The starting design was a 64-residue, three-helix minibinder that lay with its first two helices against an aminomethyltransferase folate-binding domain-containing protein from Gammaproteobacteria. All structures and outcomes here were computed, and none was measured at the bench.

The target sequence was: MFSVSTQPNYRHSGIEPKREPSSLVFSDATTSNRIGFRGTKAAAFLQQHNISLPDMTNHAIQMSNGLLVLRLSHTEFWLVDHSNLNTTTLSDLEKASDDTSNVTRLYCQHGVAMFVLSGTACPQMFAKVCAVDLQLDAFGRGSIAQTSVARVSSIVVRVPTADEQETCFYIFSDISSAGYLWHALDDAAAEF

The starting binder was: GEEEIEKFRADLIKSMDKMAEYLENFTKKEIERIIAQARARAEELGAEEIYEEIVKDFIERVAR

The two are predicted to dock like this:
């Protein structure tokens, strides 16, 4: 786990008197449970085990049990459990994949950092550090961008939250770049 | 089923324990969202008593 700071509310601003506390909040969620699956049979395997899948690549759907299902390519899926309420389900899937040919597990928790960003200023902050247009009218709920953020190769997800008025993103990056990315995001967020 | 409810109990305990252990890494809004998801899941399963017991324990632990 690559958390640099232990105080989430303090970490999100760095310069507290300069912005609204609720306009942009972010935290290090690298410890959230997750696992990926890749292969020509990955979609069928997941569907057989009652995992709902996005219809298109670079899209995510939120299951009622709280799992966020990312489709990163035709054959690659990540199951993200930010709430940690599905540990048993993920463990069962991992075990079941041992007996399934043409499905490879991806341990996207152990080498990948995860940050959660929320608040109305998220799109404006992203505009400072990302070339992809992440404005809400251009980047719909459940959209994924595999792109650079502050020169770090990243996966950016607009979370399809139950509350459609909520603005929430997850960012995933290689764990070795997480400290740099965190500080770049914190710097970009300072004016909001 | 009873098996699904027992899995929910185990997973809810783990979720609350992780938040309590790493409390400084969770924002208030994230904690509220996770608790809301746990409540919704408990309602779906008919496990509201399990939710109340475990979440109350979590709140008492972190309230100091």
């Amino acid at each position: 786990m690559f958390s640099v700071s232990t105080q989430p509310n303090y970490r999100h601003s760095g310069i507290e008197p300069k912005r609204e506390p609720s306009s942009l909040v972010f935290s290090d969620a690298t410890t959230s449970n997750r696992i990926g699956f890749r292969g020509t049979k990955a979609a069928a395997f997941l569907q057989q085990h009652n995992i709902s899948l996005p219809d298109m690549t670079n899209h995510a759907i939120q299951m009622s049990n709280g799992l966020l299902v990312l489709r990163l390519s035709h054959t690659e899926f990540w199951l993200v459990d930010h709430s940690n309420l599905n540990t048993t389900t993920l463990s069962d899937l991992e075990k079941a994949s041992d007996d399934t040919s043409n499905v490879t597990r991806l341990y996207c928790q152990h080498g990948v950092a995860m940050f959660v960003l929320s608040g109305t200023a998220c799109p404006q902050m992203f505009a400072k550090v990302c070339a992809v247009d992440l404005q809400l009218d251009a980047f719909g709920r459940g959209s994924i961008a595999q792109t650079s953020v502050a020169r770090v190769s990243s996966i950016v997800v607009r979370v399809p939250t139950a509350d459609e008025q909520e603005t929430c993103f997850y960012i995933f990056s290689d764990i070795s770049s997480a400290g740099y990315l965190w500080h770049a995001l914190d710097d970009a967020a300072a004016e909001f | 089923g009873e098996e699904e409810i027992e899995k929910f109990r185990a997973d809810l305990i783990k979720s609350m324990d992780k938040m309590a252990e790493y409390l400084e890494n969770f924002t208030k809004k994230e904690i509220e969202r996770i608790i809301a998801q746990a409540r919704a899941r408990a309602e779906e399963l008919g496990a509201e008593e399990i939710y109340e017991e475990i979440v109350k324990d979590f709140i008492e632990r972190v309230a100091r």

Much of the binder rested on the target loop from His82 to Asn86 and the helix following it. On the binder's first helix, Lys7 formed a salt bridge with target Asp92, Asp11 hydrogen bonded to Thr88, Ser15 to the backbone of Ser83, and Lys18 to Asn84 and the backbone of Thr31. On the second, Glu30 hydrogen bonded to target Ser27, Arg33 paired with Glu166, Ile34 lay against Ser83, Ala38 met Leu85, and Arg41 hydrogen bonded to Asn86.

The first trial changed alanine 20 to valine, and the computed outcome was positive for binding. Neither residue, on the binder's first helix, kept up any contact with the target, so direct interactions did not explain the gain. The binder did shift, and the larger, branched side chain may have acted through its internal packing. The Val20 variant became the working design.

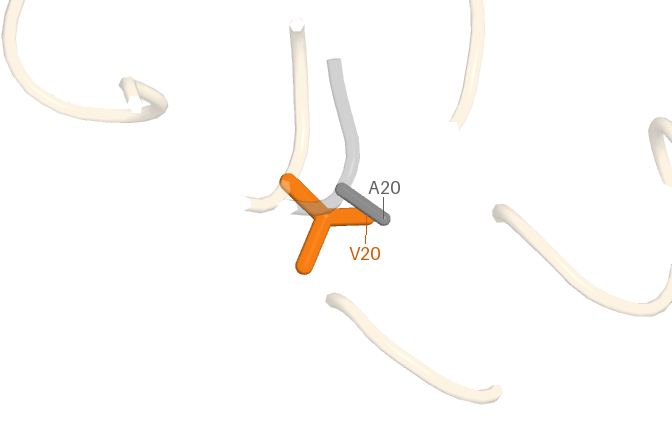
Alanine 20 to valine, with the old side chain gray and the new one orange; target residues, blue in the close-ups, were too distant to draw here. Only one of the repeated predictions is pictured each time, with dashes for its possible hydrogen bonds; the description keeps to bonds found in a majority of the models.

After glutamate 30 to lysine in the second trial, predicted binding was sharply reduced. The glutamate, on the second helix, had hydrogen bonded to target Ser27 while leaning on His82. The lysine stayed against His82 and hydrogen bonded to it, but the link to Ser27 was gone, and the binder moved so that its Ile34 met target Leu85. A carboxylate can accept a hydrogen bond from a serine hydroxyl, whereas a charged lysine can only donate, which probably made it a poor fit here. Glu30 was retained.

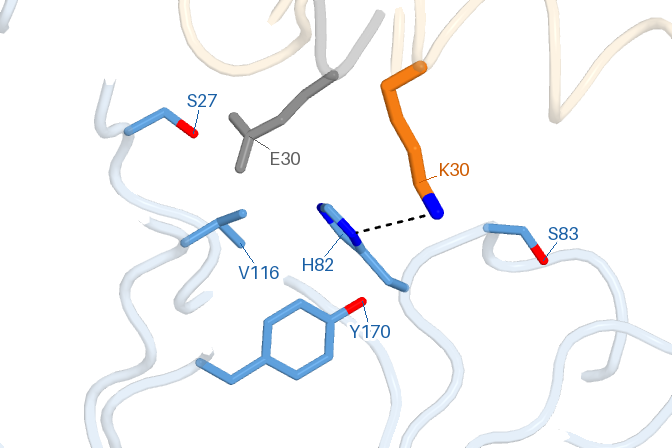
Glutamate 30 to lysine, with target Ser27, His82, Ser83, Val116 and Tyr170.

In the third trial, isoleucine 35 to valine, the binder's modelled hold on the target was about the same as the working design's. Neither side chain at this second-helix position engaged the target consistently. Trimming one carbon seemed to be tolerated despite a shift in the pose, and the substitution was not carried forward.

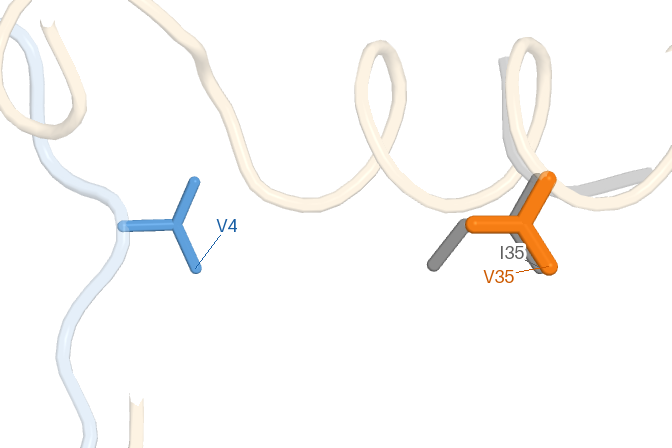
Isoleucine 35 to valine, with target Val4.

When leucine 23 to arginine was introduced in the fourth trial, the predicted verdict for binding was essentially no change. The position lay in the loop between the first two helices, where neither residue found a lasting partner on the target. Binder Glu30 picked up a contact with target Val116, to no evident benefit, and Leu23 stayed.

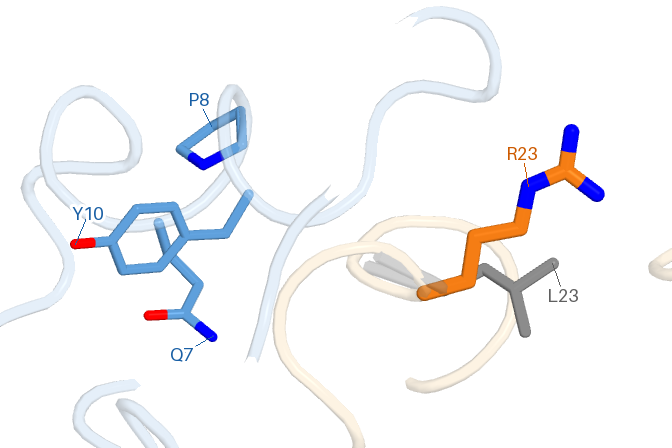
Leucine 23 to arginine, with target Gln7, Pro8 and Tyr10.

The fifth trial checked lysine 7 to phenylalanine in silico, and it looked like a large downgrade. The lysine had done two jobs from the first helix, laying its chain against target Thr88 and pairing its charge with Asp92. The aromatic ring could do only the first. Losing the salt bridge was the likely cost, although the binder also moved and its Arg41 lost a hydrogen bond to the backbone of target Asn65. The working design kept Lys7.

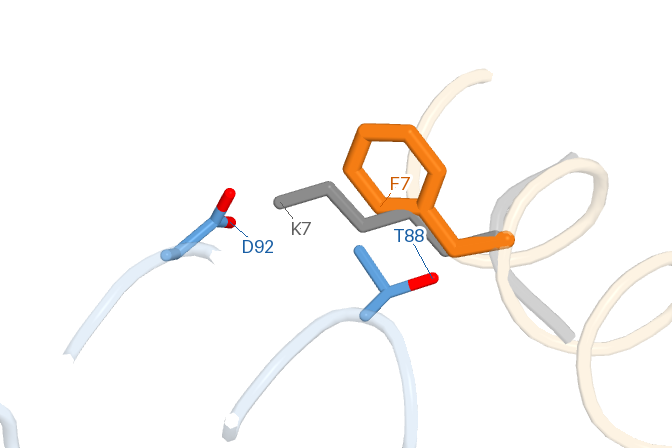
Lysine 7 to phenylalanine, with target Thr88 and Asp92.

With aspartate 11 to glutamate, the sixth trial, the predicted hold loosened. The aspartate had nestled against target residues Leu85 through Thr88, where loop turns into helix, and hydrogen bonded to both the backbone and side chain of Thr88. Glutamate preserved those bonds but lost touch with Thr87. One turn away, binder Lys7 gave up its salt bridge to Asp92 and hydrogen bonded to target Thr89. Since the charge was the same, the extra methylene had probably pushed the first helix out of its preferred position. Asp11 was kept.

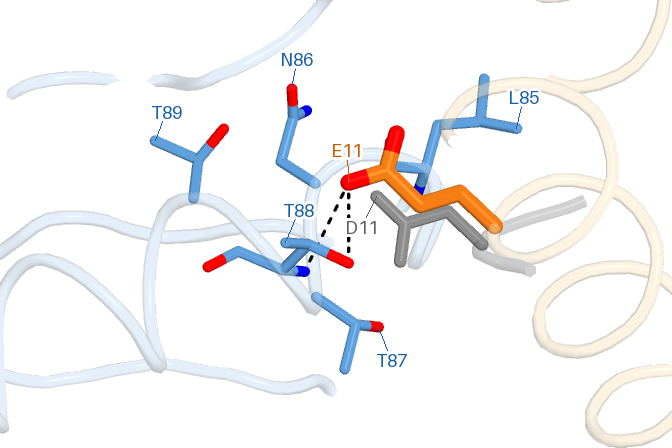
Aspartate 11 to glutamate, with target Leu85, Asn86, Thr87, Thr88 and Thr89.

The seventh trial combined leucine 23 to glutamine with glutamate 24 to valine, and computed as negative for binding against the working design. In this binder loop, Leu23 had made no regular target contact and Glu24 had only grazed target Arg11. Both replacements merely brushed the target's Lys18, while the pose changed and binder Arg41 lost its bond to the Asn65 backbone. Removing an acid near basic target residues may have hurt, but the two substitutions could not be judged separately. Both were dropped.

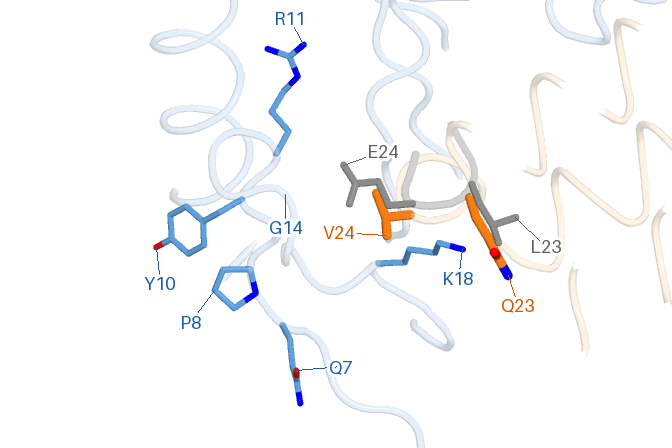
Leucine 23 to glutamine and glutamate 24 to valine, with target Gln7, Pro8, Tyr10, Arg11, Gly14 and Lys18.

Predicted binding after isoleucine 31 to tyrosine, the eighth trial, was greatly reduced. Neither residue was in sustained contact with the target, yet the interface changed along the second helix. Binder Glu30 gained a hydrogen bond to target His82 and a contact with Val116, while binder Arg41 lost its hydrogen bonds to Asn86 and the Asn65 backbone. The bulky ring plausibly disturbed the binder's own packing and so altered how the helix lay. Ile31 remained.

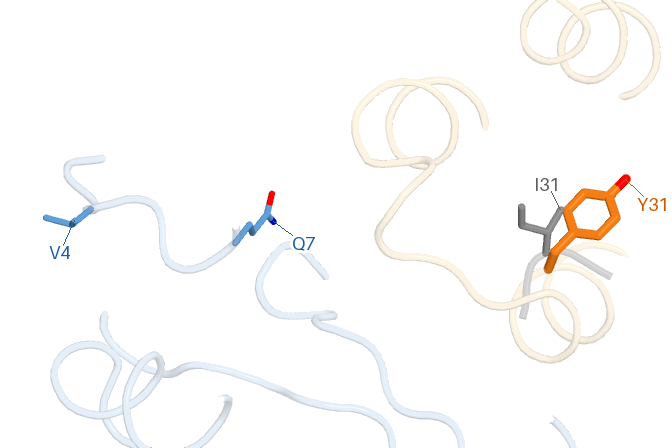
Isoleucine 31 to tyrosine, with target Val4 and Gln7.

In the ninth trial, glutamine 37 to leucine, the binder's modelled hold was stronger. The glutamine, on the second helix, had only skimmed target Gly66, Ser83 and Leu85, whereas leucine settled against Gly66. Glycine leaves its backbone exposed, and a nonpolar side chain can cover such a surface without the cost of stripping water from an amide. That may have seated the binder more closely: its Phe26 now met target His82, and its Ile34 and Arg41 met Leu85, though Arg41 no longer rested against Asn65. Leu37 joined Val20 in the working design.

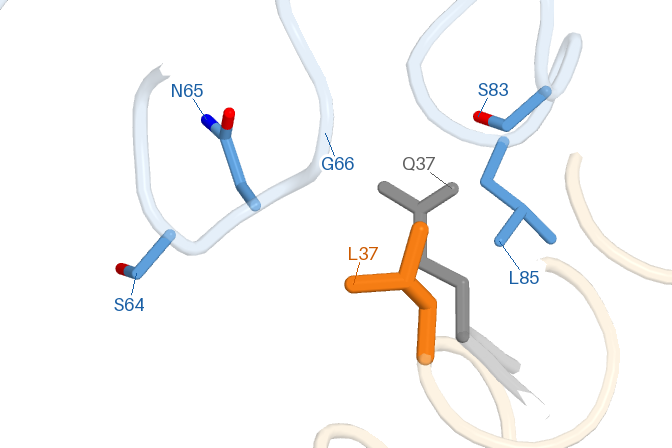
Glutamine 37 to leucine, with target Ser64, Asn65, Gly66, Ser83 and Leu85.

For tyrosine 22 to glutamine in the tenth trial, the computed verdict was no appreciable change. The tyrosine, in the binder loop, had lain against target Thr31, and glutamine kept that contact and added a hydrogen bond to it. A surface hydrogen bond often just replaces one to water, which may be why it brought no advantage. Tyr22 was left in place.

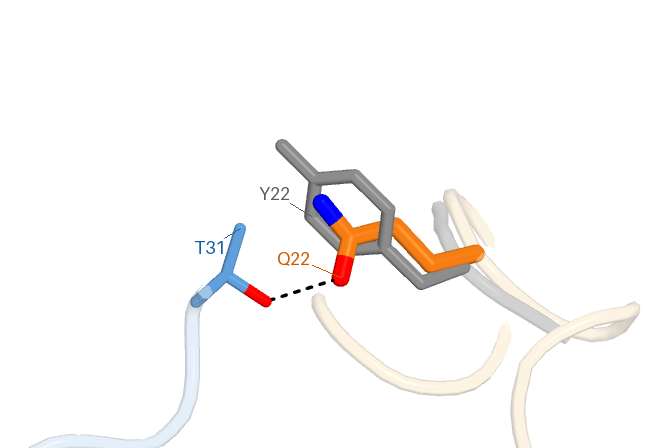
Tyrosine 22 to glutamine, with target Thr31.

The eleventh trial checked phenylalanine 26 to tyrosine together with arginine 33 to lysine, and in silico the pair looked like an upgrade. In the binder loop, Phe26 had leaned on target His82, while tyrosine, with its added hydroxyl, hydrogen bonded to Asn84 instead. On the second helix, Lys33 maintained the arginine's salt bridge to target Glu166. As the pose adjusted, binder Lys18 gained packing against target Thr31 and a hydrogen bond to Asn33. The richer polar network was a plausible explanation, but neither substitution was tried alone, so the credit belonged to the pair. Both entered the working design.

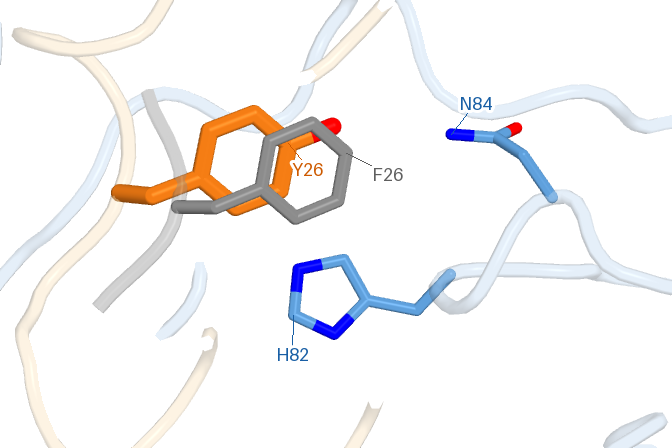
Phenylalanine 26 to tyrosine, with target His82 and Asn84.

With glutamate 32 to aspartate and phenylalanine 58 to methionine, the twelfth trial, the predicted hold was about unchanged. These positions, on the second and third helices respectively, had no persistent target contact before or after, and each kept its acidic or nonpolar character. Binder Lys29 came against target Glu166 without apparent effect. Neither substitution was adopted.

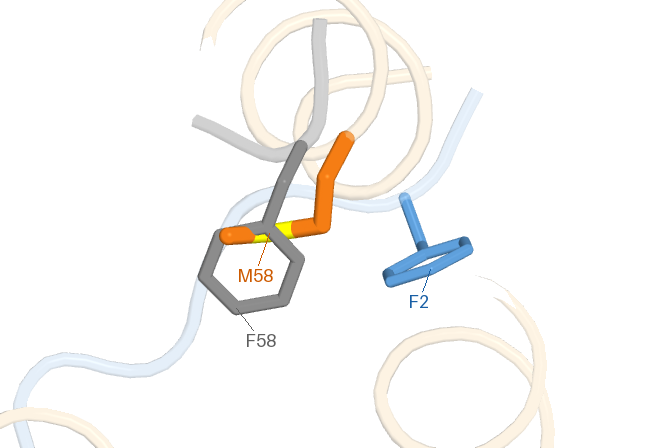
Phenylalanine 58 to methionine, with target Phe2.

The thirteenth trial, glutamate 24 to lysine, computed as roughly flat for binding. In the working design this loop glutamate rested on target Pro8, and the lysine found no stable partner as the binder shifted. Neither the Pro8 contact nor the negative charge therefore seemed important, which also cast doubt on lost charge as the explanation for the seventh trial. Glu24 stayed.

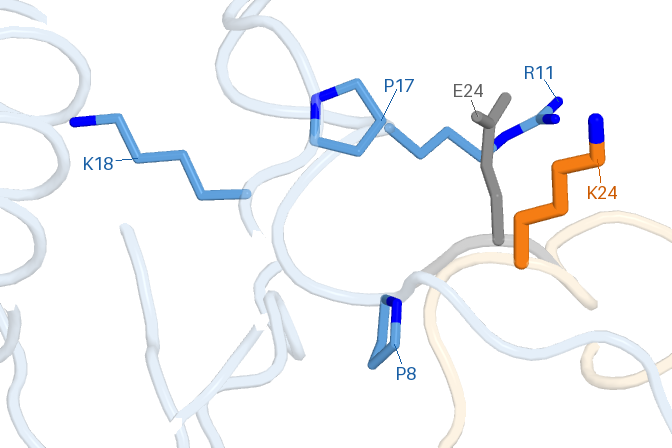
Glutamate 24 to lysine, with target Pro8, Arg11, Pro17 and Lys18.

When the fourteenth trial introduced leucine 23 to glutamate and alanine 38 to methionine, the predicted verdict was impaired binding. Position 23 still did not engage the target, and Met38 lay against target Leu85 from the second helix just as the alanine had. Elsewhere, binder Lys18 lost its packing against Thr31 and its bond to Asn33. Binder Asp11 traded packing on Thr87 for packing on Asn86 and a bond to the Thr87 backbone, and Glu30 gained a bond to target His82. The longer methionine may have levered the binder into a poorer position, though a contribution from the new glutamate could not be excluded. Both were set aside.

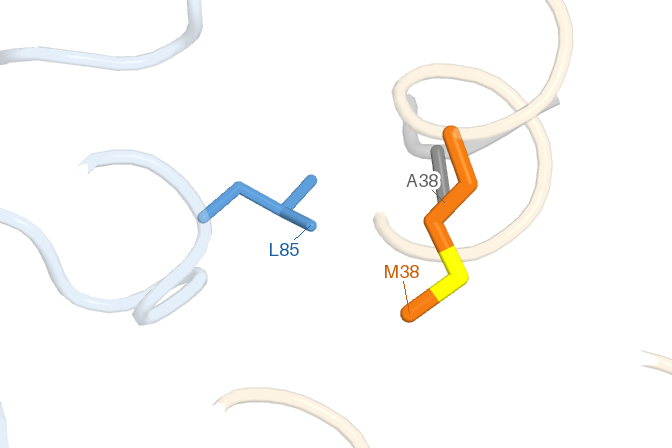
Alanine 38 to methionine, with target Leu85.

After serine 15 to histidine and alanine 38 to leucine in the fifteenth trial, predicted binding fell steeply. Binder Ser15 had hydrogen bonded to the backbone of target Ser83 and fitted against Asn84 and Leu85, while Ala38 met Leu85 from the other helix. The variant could not be placed reliably on the target, so there were no new contacts to interpret. Enlarging two small residues beside the same target loop probably left it too little room, but either one might have been responsible. Neither was kept.

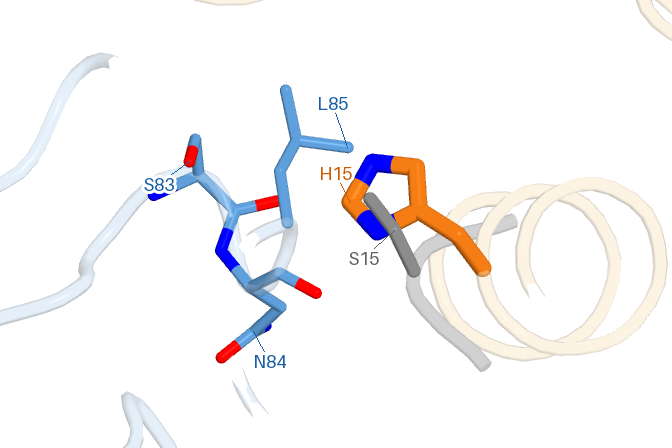
Serine 15 to histidine, with target Ser83, Asn84 and Leu85.

The best design overall was thus the one from the eleventh trial, carrying Val20, Tyr26, Lys33 and Leu37. It was predicted to bind far better than the start, and its interface was modelled with confidence.

Its sequence was: GEEEIEKFRADLIKSMDKMVEYLENYTKKEIEKIIALARARAEELGAEEIYEEIVKDFIERVAR

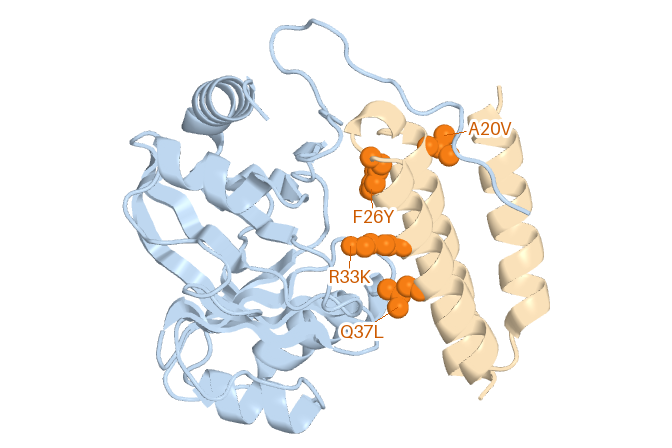
The whole final complex, with the target pale blue, the binder pale orange and the side chains that differed from the start as orange spheres.

Taken together, the predictions favored a binder that fitted closely around the target's His82 to Asn86 loop, with polar anchors on either side. Those anchors were a positive side chain at binder position 7 for target Asp92, a short acid at 11 for Thr88, and a glutamate at 30 for Ser27. Lys18 and Arg41 were never varied, but several poorer variants lost some of their hydrogen bonds. The predictions also favored a nonpolar leucine at 37, which in the final model lay against target Asn65 and Leu85, and a valine at 20, away from the contact surface. Tyrosine at 26, bonding to target Asn84, was favored in combination with lysine at 33, pairing with Glu166.

The changes to avoid, by the same predictions, were an aromatic ring in place of the charge at 7, a longer acid at 11, a reversed charge at 30 and a bulky ring at 31. Positions 15 and 38 appeared best kept small, although that rested on paired substitutions. Single substitutions at loop positions 22, 23 and 24 made little difference, and a new hydrogen bond or contact was no assurance of better predicted binding, especially when an existing anchor was lost along the way.